# Mutating a minibinder against a glyoxalase-family protein

The target was a glyoxalase/bleomycin resistance protein/dioxygenase, or possibly one domain of it. The site was a set of strands and neighbouring loops, where aromatic side chains lay among charged and polar ones.

Target sequence: MWSGSVIFLGTNDLEKVHDFYHNVLQLPLFKDQGACRIYEIPGGGMIGFCTHMEVKSEGKAPIITLLTEEVDRAYGSLIDNGYQPFNKPKTNPDFKIYHFFSEDPNGYSLEIQKFLD

Starting minibinder, 92 residues: GPLPPESMARVLRIAEEAVAEARQRDAERGTTRLGEIAQEGLDALRALQRGRATVAEVFAVVSEHIRRYGDEVDDELIRSLMGIRLVLFAAQ

Structure prediction before any mutation:
């Protein structure tokens, strides 16, 4: 029945989005629609960014969470490419995750994590 | 521009709850540090509320605050500060 999903968010700068998600985080570019670029998250789902949508938030939500077994490697890659995550990877035993928080080039909250259970 | 009234109320509520919850966790641990860090975030928002700082200035202060203390605080406080930061970012 369902064949996939895309979450769309607004952006003011598609080139910064591309540099971050494609060049740094190595997400494949699925589709360039001019006003929007859509990136594939291997393992499932897609995330798209569109210039015709506002950059918007309602406080603590949403958080863009990318899942990987290689959390420490992802942290190091952000540092190596001149980004500043908000904290070092650590375990949160309440949620049984190993994770850290950061931001993307639009200012959205970003979390990179793996599940421990 | 200035923060819309509903957005101002939202960030103050997040920050006030963050202070109360951080102080509760501090009390359980016999410390004061989480509450102190959360209070600094609330103080920056009160400066915005009183017209003594711009949205951009407070966004920069909150962003640096998270990076400075992110390894010291718990996830719940980080999430509260990130939520505040994101509302401020969206208002710019």
């Amino acid at each position: 029945m369902w064949s996939g999903s895309v979450i769309f968010l607004g952006t003011n700068d598609l080139e910064k989005v591309h540099d971050f998600y494609h060049n740094v985080l190595q997400l494949p570019l699925f589709k360039d629609q001019g006003a929007c670029r859509i990136y594939e998250i291997p393992g499932g789902g897609m995330i798209g960014f569109c210039t015709h949508m506002e950059v918007k938030s309602e406080g603590k939500a949403p958080i863009i969470t990318l899942l990987t077994e290689e959390v420490d490697r992802a942290y190091g890659s952000l540092i190596d490419n001149g980004y500043q995550p908000f904290n070092k990877p650590k375990t949160n035993p309440d949620f049984k995750i190993y994770h850290f928080f950061s931001e993307d080039p639009n200012g959205y909250s970003l979390e990179i994590q793996k599940f421990l259970d | 521009g200035p923060l819309p009234p509903e957005s101002m109320a939202r960030v103050l509520r997040i920050a006030e709850e963050a202070v109360a919850e951080a102080r509760q966790r501090d009390a359980e641990r016999g410390t004061t540090r989480l509450g102190e860090i959360a209070q600094e975030g609330l103080d920056a928002l009160r400066a915005l509320q009183r017209g003594r700082a711009t949205v951009a200035e407070v966004f920069a202060v909150v962003s640096e605050h998270i990076r400075r203390y992110g390894d010291e605080v718990d996830d719940e406080l980080i999430r509260s500060l990130m939520g505040i930061r994101l509302v401020l970012f969206a208002a710019q």

All structures and binding outcomes described here came from computation, and none was measured.

The starting binder met the target mainly through helices 3 and 4. Its Ile66, Ile78, Arg79 and Met82 covered the region around target Phe86 and Phe101, while its Asp75 and Arg85 formed salt bridges with target Lys90 and Glu103, respectively. Each candidate was built on and compared with the current lead, meaning the best design up to that point.

## Ser80Tyr

Ser80Tyr, in helix 4, reduced predicted binding. The serine had only grazed target Lys60, whereas the tyrosine rested against it, and binder Glu76 gained a salt bridge to the same lysine. These added contacts did not explain the loss, and the starting design remained the current lead.

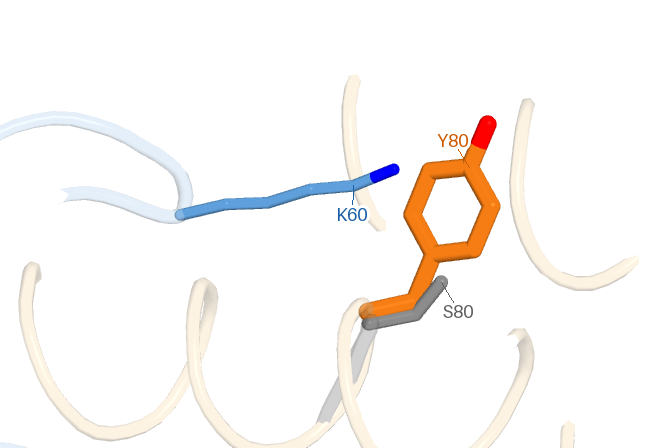
Ser80Tyr beside target Lys60, with the old side chain in gray, the new one in orange and the target in blue. These views use one predicted model apiece and draw its polar contacts as dashes; only those that persist from model to model count as bonds in the text.

## Asp75Asn and Phe89Met

Pairing Asp75Asn with Phe89Met in helix 4 had a negative predicted effect. Besides bridging to target Lys90, Asp75 had hydrogen-bonded to Asn92 and His99 and touched Phe101. The neutral asparagine kept only the His99 bond. Since Met89 retained the phenylalanine's partners, position 75 was the likelier cause, although neither mutation was tested alone.

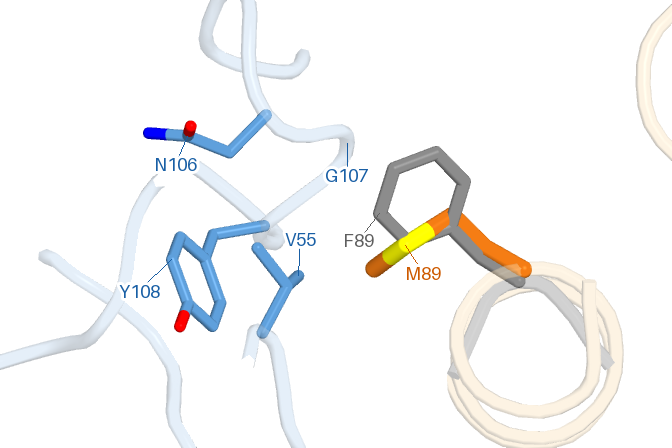
Phe89Met with target Val55, Asn106, Gly107 and Tyr108.

## Leu86Arg

Predicted binding improved with Leu86Arg in helix 4. Leucine had lain against target Ser57 and Tyr108. Arginine kept both and also reached Gly107, hydrogen-bonding to its backbone. A longer side chain with a hydrogen-bond donor at its tip plausibly suited this spot, even though binder Arg67 lost several contacts, including a salt bridge to target Glu103. Arg86 was carried forward.

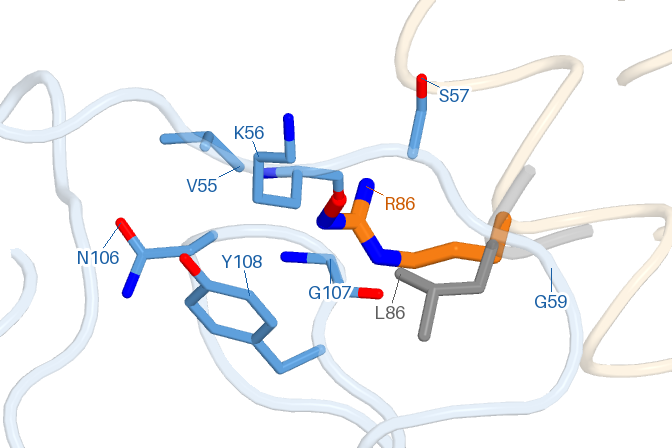
Leu86Arg among target residues including Ser57, Gly107 and Tyr108.

## Ile78Leu and Arg79Met

The predicted effect of Ile78Leu with Arg79Met, neighbours in helix 4, was positive. Leu78 touched target Phe86, Asn87 and Phe101, as isoleucine had in the current lead. Met79 kept the arginine's contact with target Phe101 but not with Ile63. A better-fitting branch or one less charge beside the aromatic rings might have helped, but the contacts did not settle it. Both mutations joined the current lead.

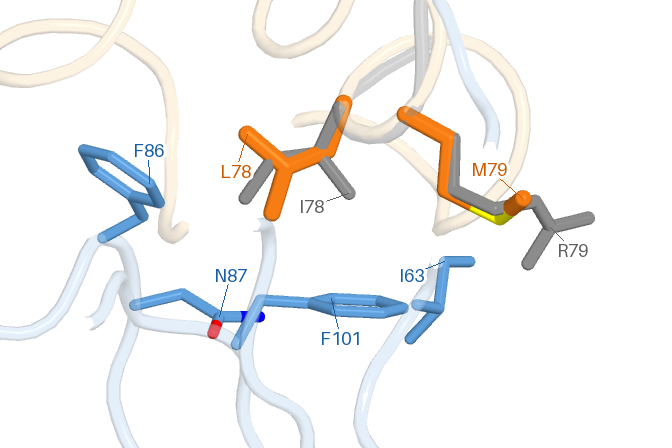
Ile78Leu and Arg79Met with target Ile63, Phe86, Asn87 and Phe101.

## Leu78Tyr and Arg85Glu

Combining Leu78Tyr and Arg85Glu in helix 4 greatly reduced predicted binding. Arg85 had leaned on target Phe86 and paired with Glu103, while glutamate found no lasting partner. Tyr78 stayed on both target phenylalanines but lost Asn87, and binder Asp75 lost its salt bridge. Charge reversal and crowding by the larger ring could both have contributed.

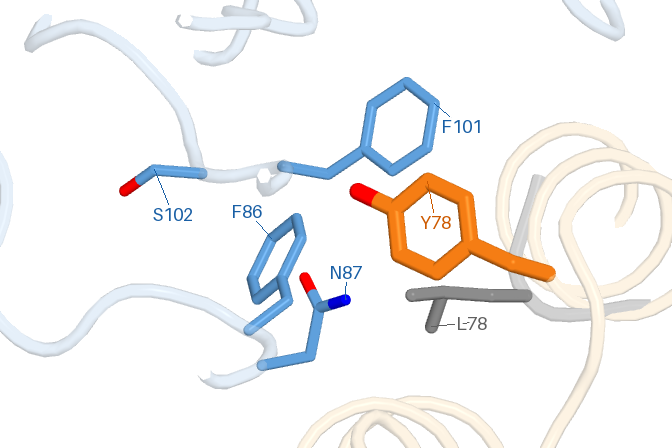
Leu78Tyr with target Phe86, Asn87, Phe101 and Ser102.

## Asp71Glu

Asp71Glu, in helix 3, had a negative predicted effect. Like the aspartate, glutamate touched target Lys88 and hydrogen-bonded to its backbone, and it added a contact with Asn87. Nothing there accounted for the decline, though holding a longer, more flexible side chain in place may have carried a cost.

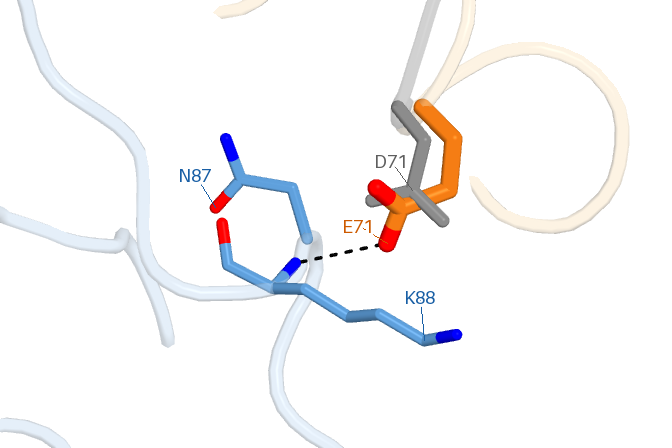
Asp71Glu next to target Asn87 and Lys88.

## Asp75Asn and Leu78Arg

With Asp75Asn and Leu78Arg together, predicted binding was sharply reduced. This candidate could not be placed reliably on the target, so its contacts were unknown. Judging from the old ones, it removed the charge that paired with target Lys90 and put a new charge where leucine had met two aromatic rings.

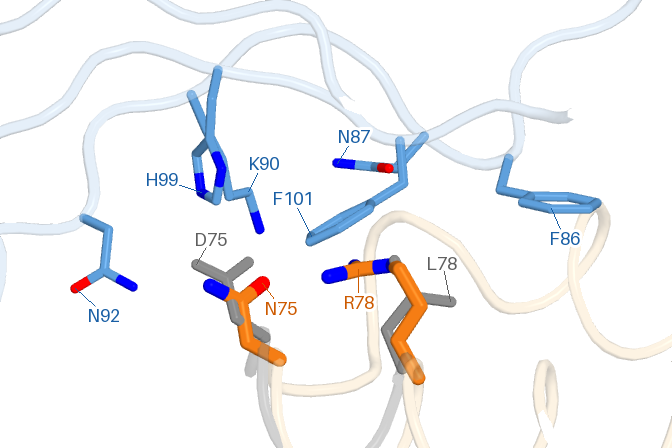
Asp75Asn and Leu78Arg with target residues including Phe86, Lys90 and Phe101.

## Leu78Lys

Leu78Lys on its own had a strongly negative predicted effect. Lysine still reached target Asn87 and Phe101 but lost Phe86, and the salt bridge from binder Asp75 to target Lys90 disappeared. Its carbon chain could mimic part of leucine, but its charged tip probably fitted poorly on this largely nonpolar patch.

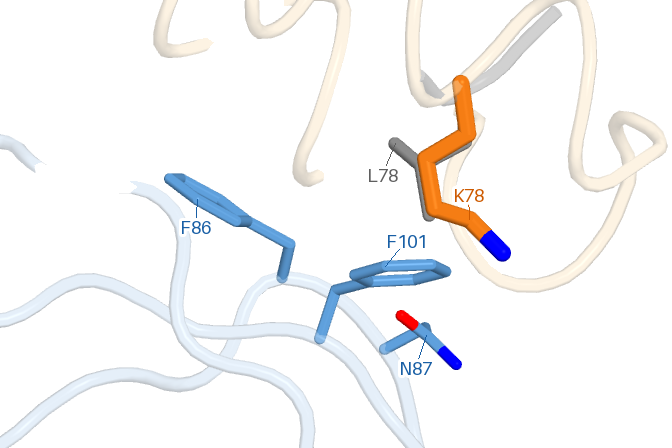
Leu78Lys with target Phe86, Asn87 and Phe101.

## Met79His

Met79His left predicted binding essentially unchanged. Histidine gave up the methionine's contact with target Phe101, settled against Lys60 and Ile63, and hydrogen-bonded to the Lys60 backbone. One set of interactions apparently made up for the other. The current lead kept Met79.

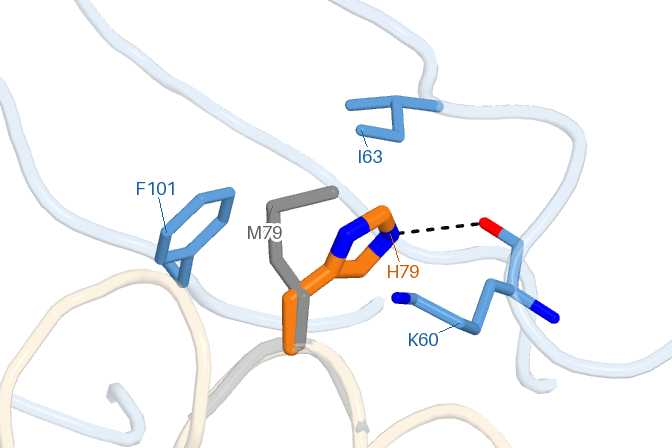
Met79His with target Lys60, Ile63 and Phe101.

## Leu78His

Predicted binding was greatly reduced by Leu78His. Histidine touched the same three target residues as leucine, although binder Asp75 shifted its packing from target Phe101 to Asn92. The contacts alone did not explain so large a drop. A flat, polar ring may have matched the surface less well than an aliphatic branch.

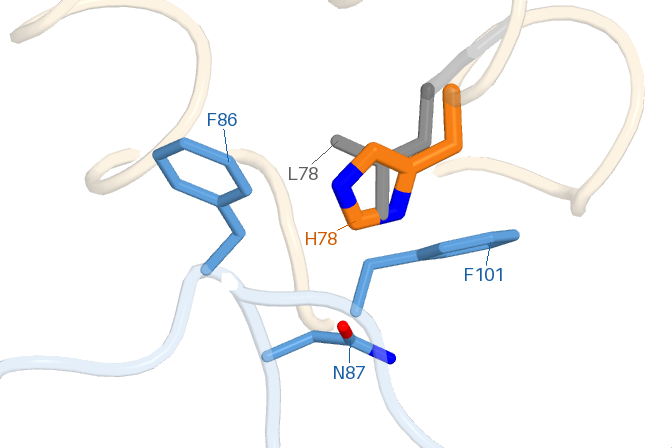
Leu78His beside target Phe86, Asn87 and Phe101.

## Gly70Met and Arg85Asp

Gly70Met in helix 3, together with Arg85Asp, had a large negative predicted effect. Met70 made fuller contact with target Asn87 than glycine had, but neighbouring binder Asp71 lost its hold on target Lys88. Asp85 still touched target Phe86, yet placed a negative charge near Glu103, where arginine had offered a positive one. Either disturbance could have mattered, and a new bridge from binder Arg86 to Glu103 evidently did not compensate.

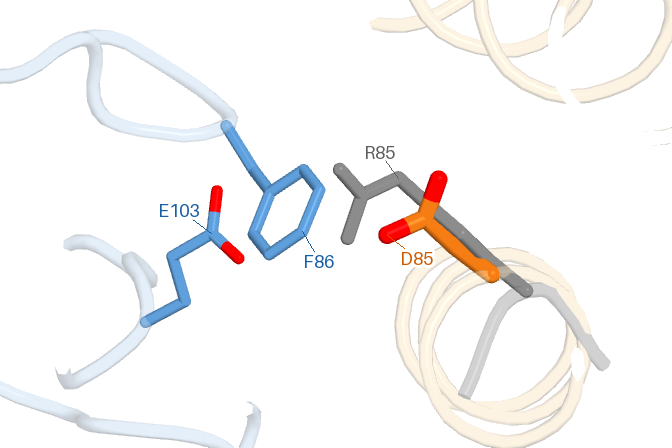
Arg85Asp with target Phe86 and Glu103.

## Asp71Thr and Met79Glu

The candidate carrying Asp71Thr and Met79Glu showed greatly reduced predicted binding. No dependable bound arrangement emerged, leaving the cause uncertain. Threonine may have failed to replace the aspartate's bond to the target Lys88 backbone, and glutamate may have been unfavorable beside target Phe101.

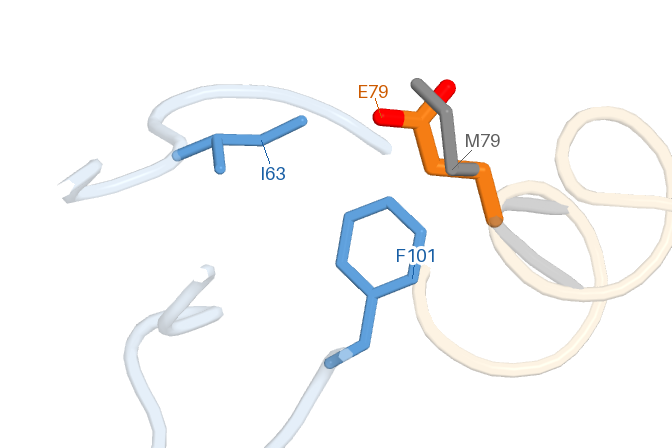
Met79Glu laid onto the earlier design's pose, with target Ile63 and Phe101.

## Asp75His and Arg86Phe

For Asp75His with Arg86Phe, the predicted effect was strongly negative. His75 kept target Asn92 and Phe101 but lost Lys90 and His99. In the current lead, Arg86 had hydrogen-bonded to target Ser57 and Ser109 and to the backbone of Gly59, Ala61 and Pro62. Phenylalanine lay against several nearby residues but could make none of those bonds. Two polar networks suffered at once, so their costs could not be separated.

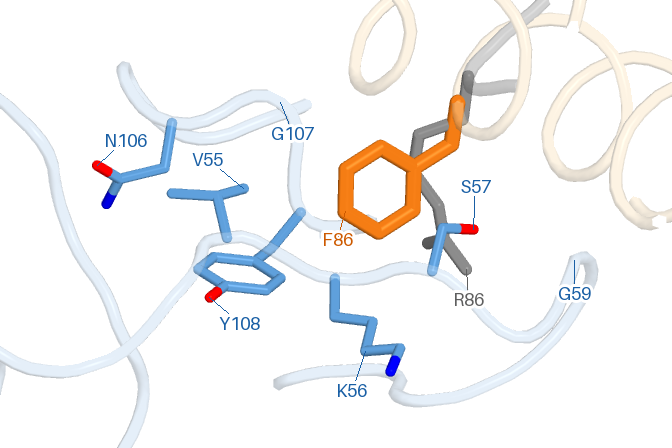
Arg86Phe among target residues including Val55, Lys56, Ser57, Gly107 and Tyr108.

## Asp71Trp

Asp71Trp reduced predicted binding by a wide margin. Tryptophan rested on target Asn87 and Lys88 without the aspartate's backbone hydrogen bond. Since glutamate had kept that bond and fared less badly, the position seemed to reward both a hydrogen-bond acceptor and a short side chain.

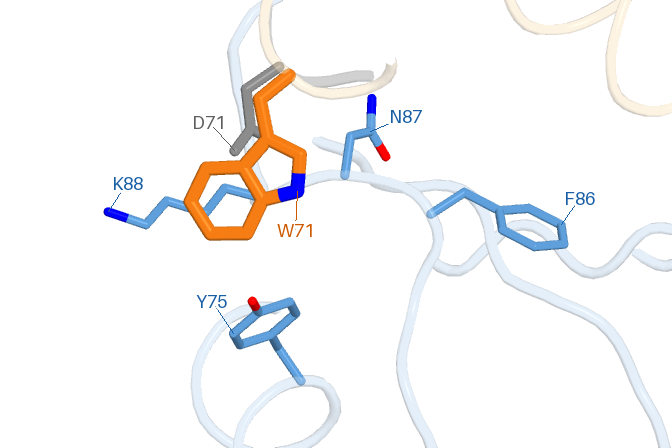
Asp71Trp with target Tyr75, Phe86, Asn87 and Lys88.

## Gly83Ala and Phe89Lys

Gly83Ala and Phe89Lys, both in helix 4, together improved predicted binding. Alanine sat against target Gly59, which glycine had only brushed, and alanine also generally stabilizes helices. Phe89 had no persistent contact by this stage, whereas lysine formed a salt bridge with target Glu103. Binder Glu76 and Met79 also engaged target Lys60, while binder Arg86 lost two bonds to the target backbone. The gain belonged to the pair, and both mutations were carried forward.

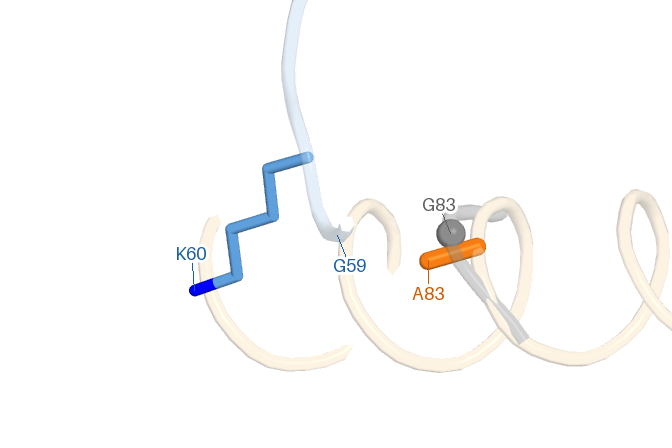
Gly83Ala beside target Gly59 and Lys60.

## Leu78Gly

The predicted effect of Leu78Gly was strongly negative. Leucine's contacts with target Phe86, Asn87 and Phe101 dwindled to a faint touch on Phe86, and binder Arg85 also came off that ring. Removing the side chain probably left a gap in the interface and may have loosened the helix.

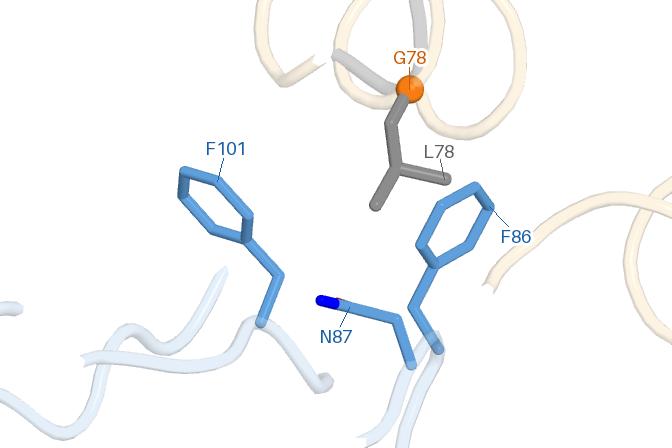
Leu78Gly with target Phe86, Asn87 and Phe101.

## Val73Ala and Arg85Glu

Predicted binding was reduced when Val73Ala, in the loop before helix 4, accompanied Arg85Glu. Position 73 hardly met target Lys90 with either side chain. Glu85 lost the arginine's contact with target Phe86 and set a like charge near Glu103, which also lost its bridge to binder Lys89. Repulsion was the more plausible cause, though it was not isolated.

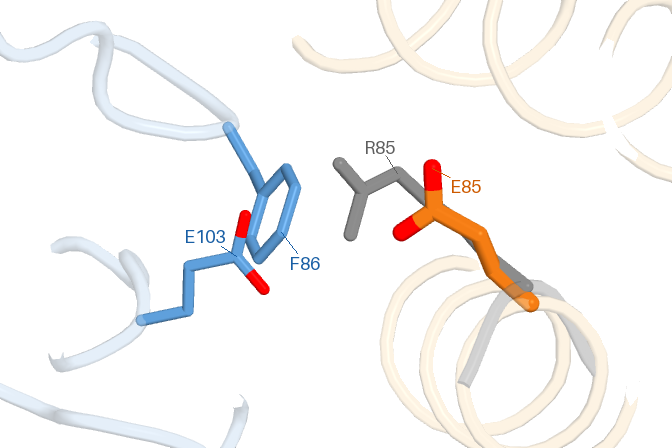
Arg85Glu with target Phe86 and Glu103.

## Lys89Asn

With Lys89Asn, predicted binding stayed about the same. Asparagine gave up the salt bridge to target Glu103 and made no stable contact in its place, so that bridge appeared dispensable. The earlier paired gain may therefore have owed more to Ala83 or to removing the phenylalanine. The current lead kept Lys89.

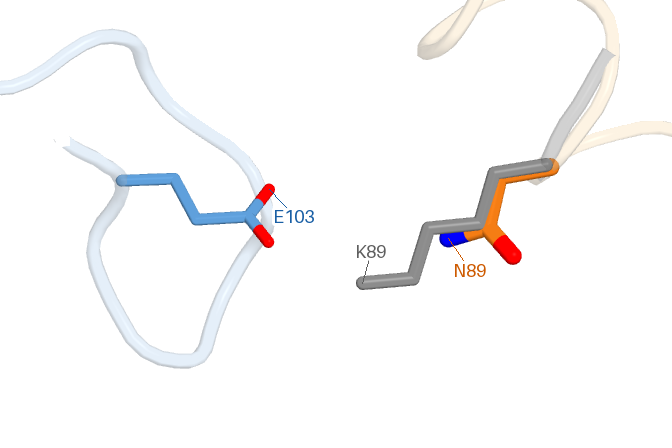
Lys89Asn near target Glu103.

## The resulting design

The best design overall carried Ile78Leu, Arg79Met, Gly83Ala, Leu86Arg and Phe89Lys. Its predicted binding was greatly improved over the start, and its interface was modelled with confidence.

Final sequence: GPLPPESMARVLRIAEEAVAEARQRDAERGTTRLGEIAQEGLDALRALQRGRATVAEVFAVVSEHIRRYGDEVDDELLMSLMAIRRVLKAAQ

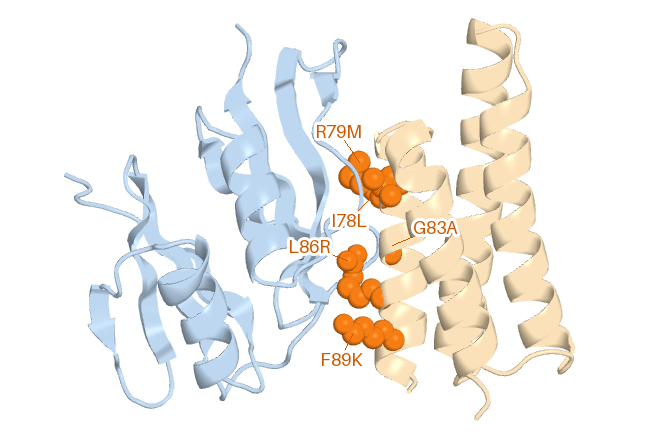
The whole final complex, with the target in pale blue, the binder in pale orange and side chains that differ from the start as orange spheres.

## What this target wants from a binder

The predictions favored a nonpolar centre over target Phe86 and Phe101, supplied by binder Leu78, Met79 and the unvaried Ile66 and Met82. Position 78 appeared to need a medium-sized aliphatic side chain. Lysine, histidine and glycine each caused a large predicted loss alone, as did pairs containing tyrosine or arginine.

Around that centre, they favored well-matched polar groups on the binder: a short Asp71 for the target Lys88 backbone, Asp75 for target Lys90, Asn92 and His99, Arg85 opposite target Glu103, and Arg86 donating hydrogen bonds near target Gly59 and Ser109. Single mutations supported the choices at 71 and 86, while the evidence for 75 and 85 came only from pairs. Ala83 was favored as part of a pair, and there was some freedom at 79 and 89, which tolerated histidine and asparagine, respectively.

The predictions argued against charge, rings or a missing side chain at binder position 78, larger residues at 71, loss of the carboxylate at 75, acids at 85 and tyrosine at 80. Extra contacts alone were a poor guide to predicted binding, which seemed to depend more on each side chain's shape and chemistry suiting its partners.